User: The target is large ribosomal subunit protein eL30 from Methanosarcina acetivorans.

Target sequence: MMKMKINVDKSLIKAVKTGKVIVGANRTIDAAANGSAKMVVLASNCPEDIKKKIQATDIPVLEYEGTSVELGPVCGKPFTIAAMAILDVGESDILAATA

Starting nanobody, numbered sequentially along the chain: QVQLVESGGGLVQAGGSLRLSCAASGSISGIDNMGWYRQAPGKQRELVAAIASGVRPSYGDFVKGRFTISRGNAKNTVYLQMNSLSVEDTAVYYCAASRRTASTEIDVYWGQGTQVTVSS

Predicted starting complex, target first:
């Protein structure tokens, strides 16, 4: 039996620092559609039309429990983030959270 | 605690099919997210497929429509139908399940893995 505990905020910070991420709804939709994203993170208040476009792809999605106001600062950004794509997780374990 | 038991791995010729099964047992209340990961020698573990209630199943980019994840009637079992297998699919396949335990915390449980070997 193997168990790991993921702190979502810390794992997102690690992905931003050691991997490659893009932020913003249109950029995230494009990355999901063209297959460059390994996963997508959606804020709890992400507009439904954006969510539907991303969920129409096969890309794994993590639903962040916080709002876009909370997701921005977690990722070290001074603005809100409704959607973001992780292109390279780097040293982060965040992809396991989509299981 | 949570235990995951994989079955269905084995040796198959390229172009063939396999169906993997994973059954969850133990304290499984609140587990809804389940999926499959794989790890080939010298490579990082990568997502193959994931399933949860209310969302479309998700797949790794290399799957390209060849694999299908599904959930059994009891919701504590998931399957991975793997078609059109190639040598590059050779790996240990791990069942995974997750449960959110707090707003920022997720517990992830792993099975022991089942070997899939595709011969040319």
């Amino acid at each position: 039996m193997m168990k790991m505990k993921i702190n979502v905020d810390k794992s997102l910070i690690k992905a931003v620092k050691t991997g490659k991420v893009i932020v913003g709804a249109n950029r995230t939709i494009d990355a999901a559609a063209n297959g460059s994203a390994k996963m997508v993170v959606l804020a709890s208040n992400c507009p439904e039309d954006i969510k539907k476009k991303i969920q129409a792809t096969d890309i794994p999605v993590l639903e962040y429990e916080g709002t876009s106001v909370e997701l921005g600062p977690v990722c070290g950004k001074p603005f809100t983030i409704a959607a973001m794509a992780i292109l390279d997780v780097g040293e982060s374990d965040i992809l396991a959270a989509t299981a | 605690q949570v235990q995951l038991v994989e079955s269905g791995g084995g040796l198959v010729q390229a172009g063939g099919s396999l169906r993997l099964s994973c059954a969850a047992s133990g304290s499984i209340s609140g587990i809804d997210n389940m999926g499959w990961y794989r790890q080939a020698p010298g490579k990082q573990r990568e997502l193959v497929a994931a399933i949860a209630s209310g969302v479309r199943p998700s797949y790794g980019d290399f799957v390209k429509g060849r694999f299908t994840i599904s959930r059994g009637n009891a919701k504590n079992t998931v399957y991975l139908q793997m078609n059109s297998l190639s040598v590059e699919d050779t790996a240990v396949y791990y069942c995974a399940a997750s449960r959110r335990t707090a707003s920022t915390e997720i517990d992830v449980y792993w099975g022991q893995g089942t070997q899939v070997t595709v011969s040319s």

Reply: All structures and binding effects here are computed rather than measured, and may be mistaken.

User: What does R100->W in the binder's CDR3 do in the first round?

Reply: It underperforms the starting design, our template, in silico. R100 hydrogen-bonds to the backbone of target E63 and lies against target E65, forming a salt bridge. Tryptophan cannot pair with that charge, which may be why no reliable pose emerges.

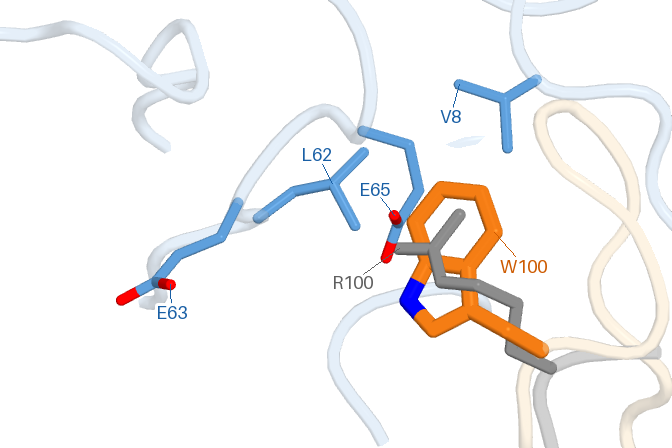
R100->W near target V8, L62, E63 and E65, with the old side chain gray, the new one orange and target residues blue. Here and below, any dashes link polar atoms that lie close in one sampled model; the text counts only contacts that most of the models share.

User: What about T104->Y, further along CDR3?

Reply: It ranks worse. T104 makes a backbone hydrogen bond with target V8 and rests against target D9. With tyrosine the binder's placement is uncertain; the large ring may disturb that close backbone pairing.

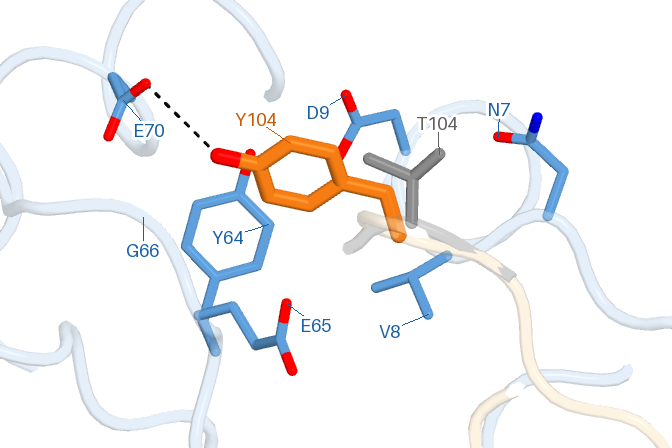
T104->Y with target V8, D9 and their neighbors.

User: And N33->Y in CDR1?

Reply: This variant is predicted to bind more weakly. N33 touches A99, the target's last residue. A rigid aromatic ring may fit poorly there, though the modelled complex is too uncertain to show it.

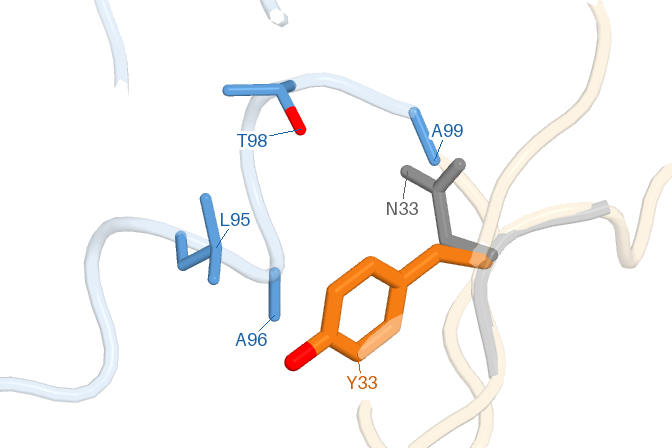
N33->Y near target L95, A96, T98 and A99, with the old binder laid onto the new pose.

User: How does D107->F in CDR3 fare?

Reply: It ranks worse than the template. D107 forms salt bridges with target K3 and K5. Phenylalanine offers these lysines no negative charge, a likely reason the variant lacks a dependable pose.

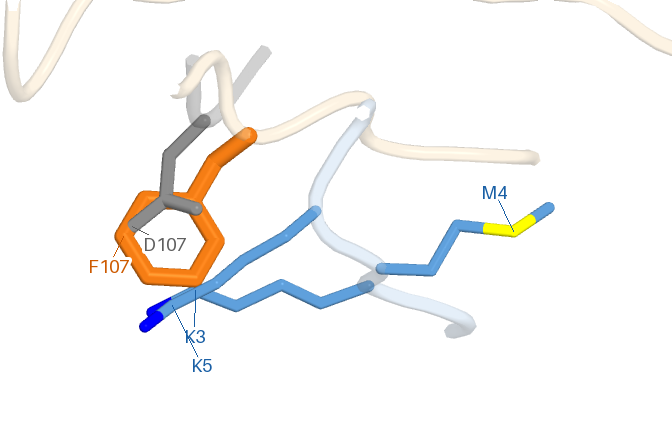
D107->F beside target K3, M4 and K5.

User: What happens with S58->P in CDR2?

Reply: The ranking is about the same, so the template keeps serine. S58 touches target P60, and proline reaches target I59 too. Elsewhere the binder gains contacts with target L95, G90 and E65, while its V108 and W110 lose their packing on target M4. These changes may offset each other.

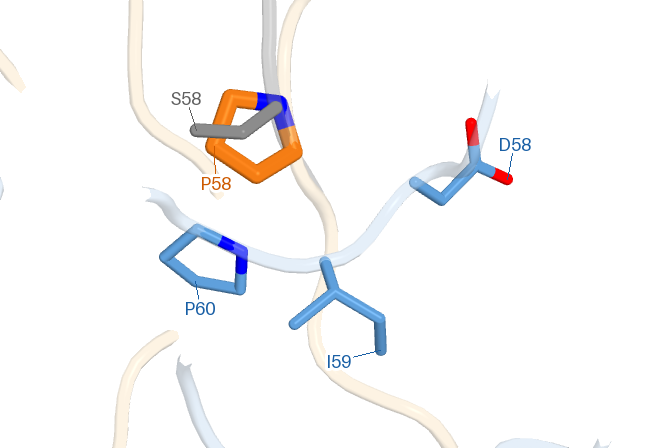
S58->P beside target D58, I59 and P60.

User: What does R100->N do?

Reply: Predicted binding weakens, and the binder cannot be placed with confidence. Asparagine can donate hydrogen bonds, but it is neutral and probably too short to reproduce arginine's links to target E63 and E65.

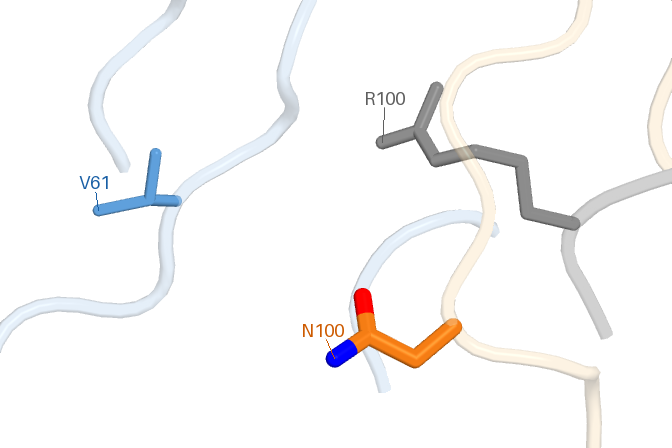
R100->N near target V61, with the old binder overlaid on the new pose.

User: And R100->V?

Reply: Valine also underperforms in silico, with no trustworthy pose. Its small nonpolar side chain can supply neither the hydrogen bond to target E63 nor the salt bridge to target E65.

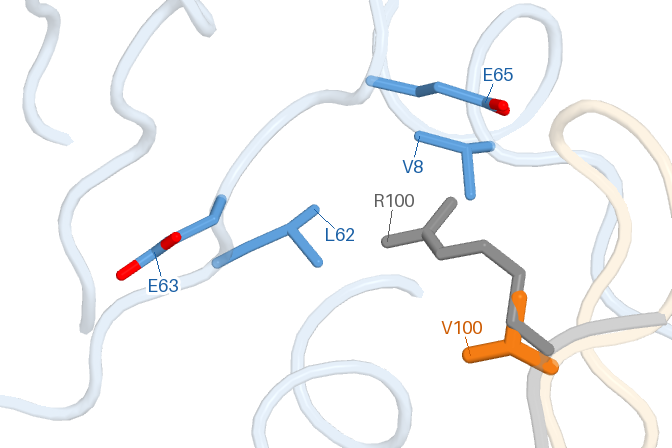
R100->V near target V8, L62, E63 and E65.

User: How about E105->I in CDR3?

Reply: It ranks level with the template and is not kept. A salt bridge to target K5 gives way to packing on target K5 and N7, which may compensate. Other contacts shift both ways: binder V55 meets target Q55, for example, while binder R56 leaves target A56.

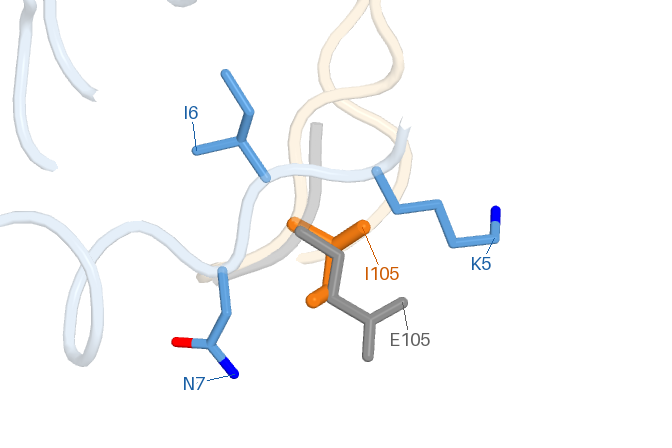
E105->I beside target K5, I6 and N7.

User: What comes of R100->K?

Reply: It ranks worse, and its pose is unresolved. Lysine keeps the positive charge, so charge alone seems insufficient. Taken with tryptophan, asparagine and valine, this suggests that arginine's broad guanidinium group matters for engaging the target's E63 backbone and E65 side chain together.

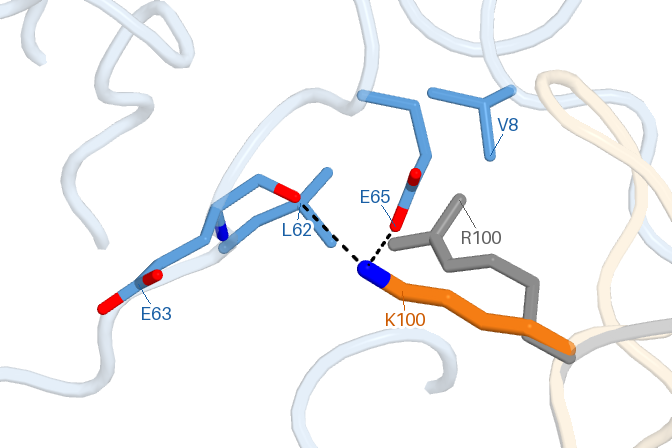
R100->K near target V8, L62, E63 and E65.

User: And D107->W?

Reply: Weaker binding is predicted, with no clear binding arrangement. Like phenylalanine, tryptophan adds bulk and removes the charge that pairs with target K3 and K5. Either effect could contribute.

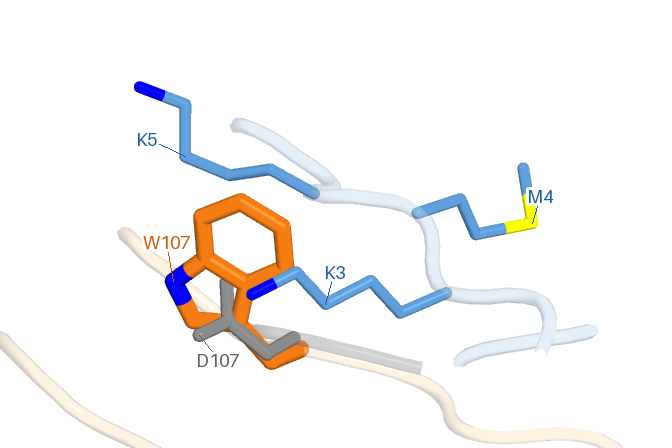
D107->W beside target K3, M4 and K5.

User: What does N33->K do?

Reply: It outperforms the template in silico and takes its place. Lysine touches target A99 as asparagine does, so the differences lie elsewhere. Binder Y37, in the framework, gains hydrogen bonds to the backbone of target A96 and A99, and binder W110 meets target A96, though it and V108 stop packing on target M4. A flexible lysine may let the target's C-terminal end settle in a way tyrosine does not.

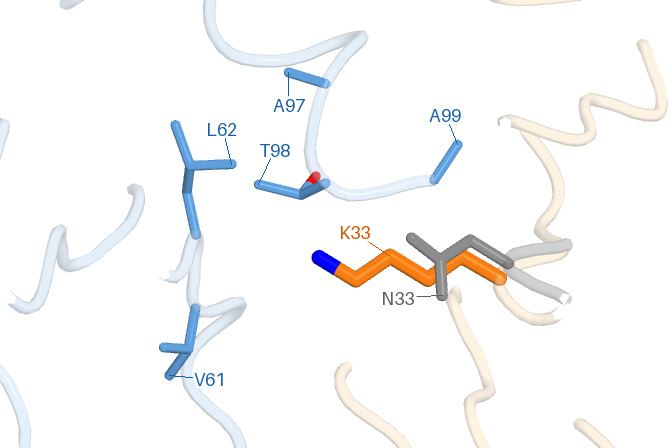
N33->K near target V61, L62, A97, T98 and A99.

User: What about G30->S in CDR1 together with S98->T and S103->P in CDR3?

Reply: The combination ranks better and becomes the template. Binder position 30 makes no lasting target contact either way. At binder position 98, a hydrogen bond to the backbone of target A99 turns into packing on that residue, while P103 touches target E65 as serine does. Binder K33 gains a hydrogen bond to the backbone of target V61, and binder A50 and V108 pick up target A99 and M4 respectively, although Y37 loses its bond to target A99. Proline may stiffen the loop, but no single replacement can take the credit.

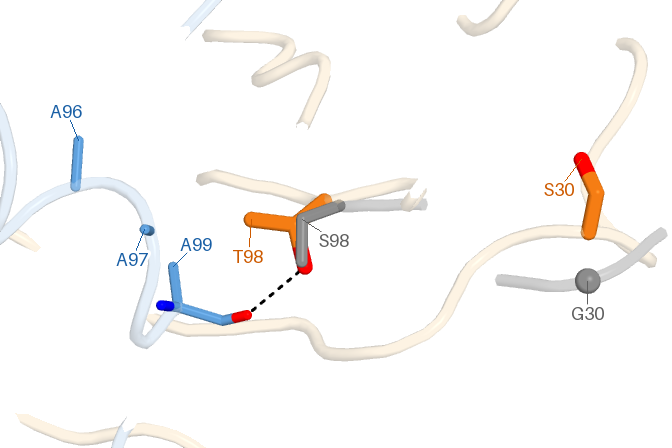
S98->T and G30->S, with target A96, A97 and A99.

User: How does V55->G in CDR2 fare?

Reply: It is predicted to bind far more tightly and is carried forward. Neither valine nor glycine holds a steady target contact, but the adjacent binder R56 now lies against target Q55 and hydrogen-bonds to the backbone of target I59. Glycine's backbone freedom may help CDR2 position that arginine. Binder K33 also reaches target T98, while binder Y37 and W110 lose packing on target L95 and A96 respectively.

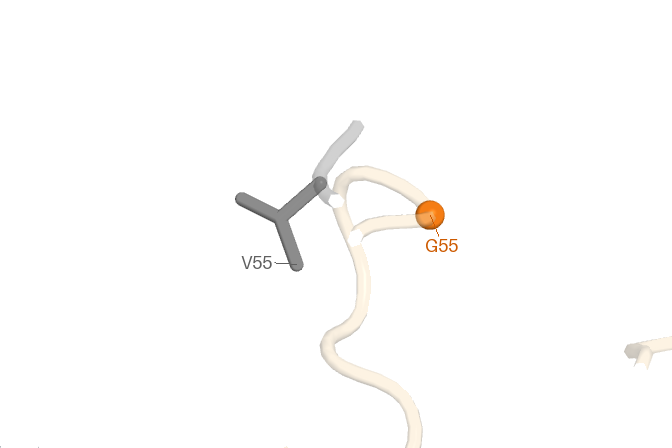
V55->G, with no target residue near enough to draw.

User: And P103->R?

Reply: The ranking hardly moves, so proline stays. Arginine keeps the contact with target E65 and adds a salt bridge to target E70, and binder Q112 touches target M1. The cost of ordering a flexible side chain may cancel the benefit.

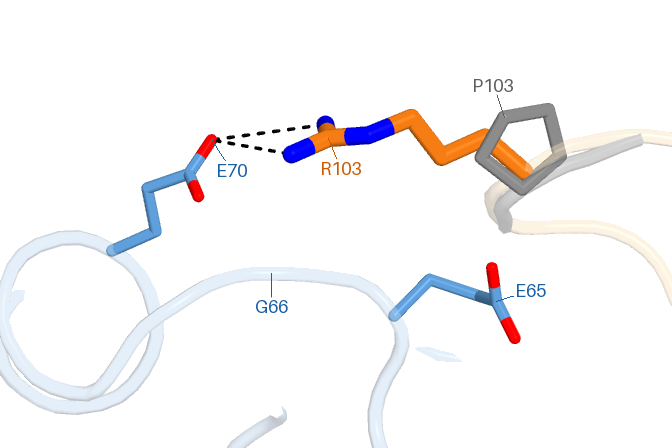
P103->R beside target E65, G66 and E70.

User: What happens with V108->L in CDR3?

Reply: It underperforms in silico. Both residues pair with the backbone of target M4 and touch target I6, but leucine's side chain leans on target M4 in place of A96. Binder T98 also loses target A97. Despite gains elsewhere, including a salt bridge from binder E105 to target K5, the smaller, strand-favoring valine seems to fit better.

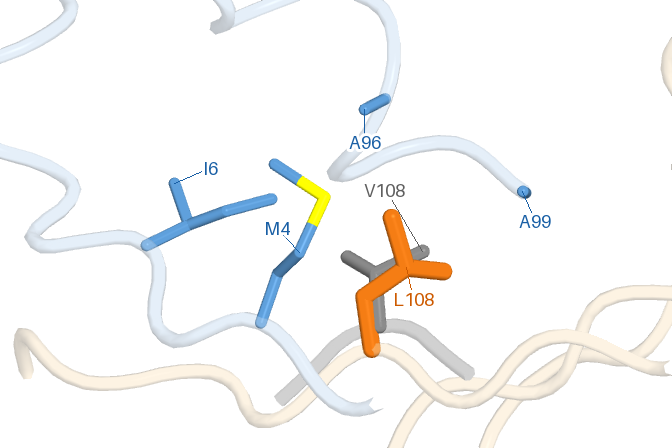
V108->L among target M4, I6, A96 and A99.

User: How about I28->T and K33->R in CDR1, plus E105->I?

Reply: Together they rank worse. Binder position 28 has no steady contact before or after. R33 keeps lysine's contacts with target V61 and T98 and adds A99. I105 rests on target K5 and N7, whereas glutamate only grazes target I6. Elsewhere binder R99 comes close to the like-charged target K3, and binder P103 and V108 lose target E65 and A96 respectively. Repulsion and lost packing may explain the drop, but this round cannot assign it to one replacement.

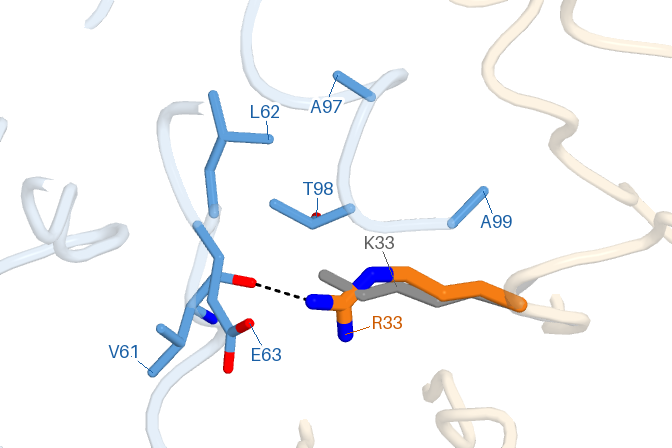
K33->R near target V61, T98, A99 and their neighbors.

User: What about P57->L in CDR2 with A102->S and E105->I in CDR3?

Reply: Predicted binding is essentially unchanged, and the template stands. Either residue at binder position 57 only brushes target D58, position 102 has no stable contact, and I105 trades a faint touch on target I6 for packing on N7. Contacts around the target's C-terminal end shift with no evident net benefit.

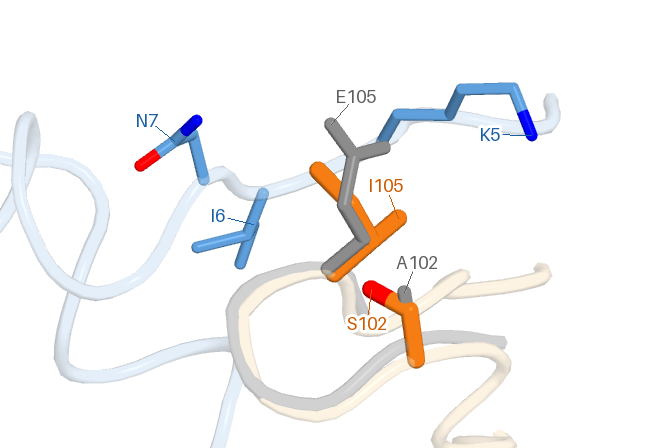
E105->I and A102->S, with target K5, I6 and N7.

User: And R56->M, S58->V and V108->T together?

Reply: This set ranks far worse and gives no credible pose. Methionine cannot make the side-chain hydrogen bonds that R56 offers the backbone of target Q55, T57 and I59. Valine adds a branch where S58 meets target P60, and threonine brings a hydroxyl where V108 meets the target's nonpolar I6 and A96. Any of these could contribute.

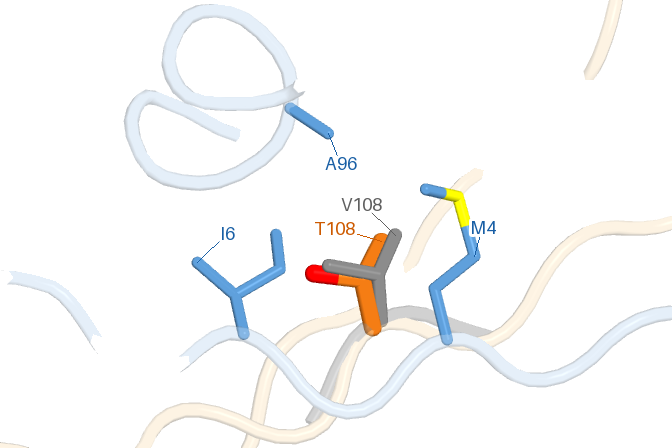
V108->T near target M4, I6 and A96.

User: What does S58->N do?

Reply: It is predicted to bind far more weakly and is not kept. Asparagine retains the contact with target P60 and adds I59, while other binder residues gain contacts with target A99, A97 and M2. The contacts do not explain the drop: proline touches the same two residues without penalty on the starting template.

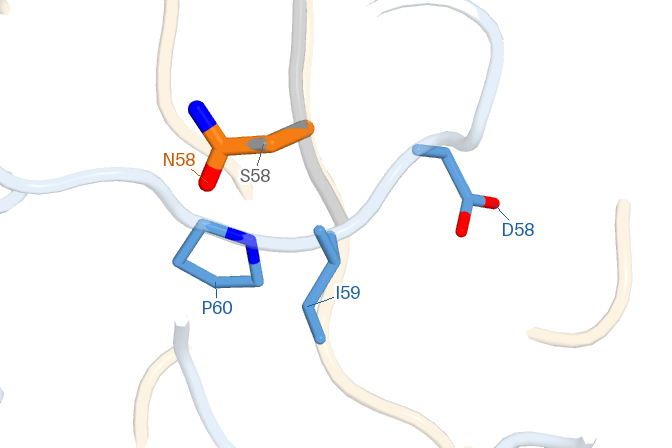
S58->N beside target D58, I59 and P60.

User: Which design ranks best overall?

Reply: The template carrying G30->S, N33->K, V55->G, S98->T and S103->P. It ranks far better than the start and has a confidently predicted interface.

Its sequence: QVQLVESGGGLVQAGGSLRLSCAASGSISSIDKMGWYRQAPGKQRELVAAIASGGRPSYGDFVKGRFTISRGNAKNTVYLQMNSLSVEDTAVYYCAATRRTAPTEIDVYWGQGTQVTVSS

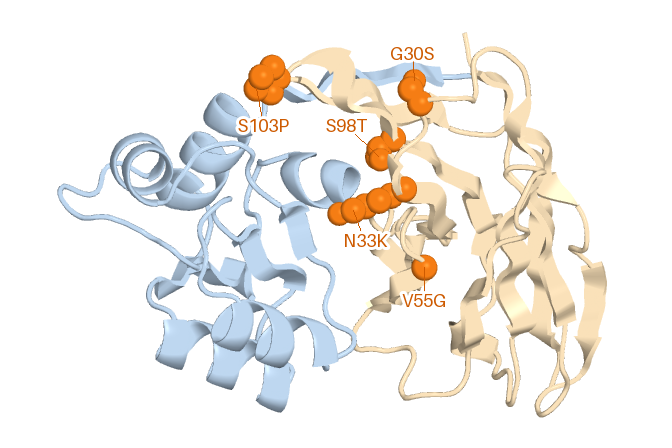
The whole final complex, with the target pale blue, the binder pale orange and side chains that differ from the start as orange spheres.

User: What does this target want from a binder?

Reply: The predictions favor a strand in which binder T104, I106, V108 and W110 pair with the backbone of target V8, I6, M4 and M2. Around it, they favor aspartate at 107 for target K3 and K5, arginine at 100 for target E63 and E65, and compact, nonpolar valine at 108.

Near the target's C-terminal end, they favor lysine at binder position 33, alongside Y37 bonding to the backbone of target L95 and A96. In CDR2, glycine is preferred at 55, beside an R56 that bonds to the target backbone and a small serine at 58 against target P60. Binder Y59 and D61 extend this patch to target D58 and K38.

They argue against replacing binder R100, even with lysine, and against aromatic rings at 33, 104 or 107, leucine at 108 and asparagine at 58. Binder positions 103 and 105 appear more tolerant, but added contacts there do not by themselves improve predicted binding.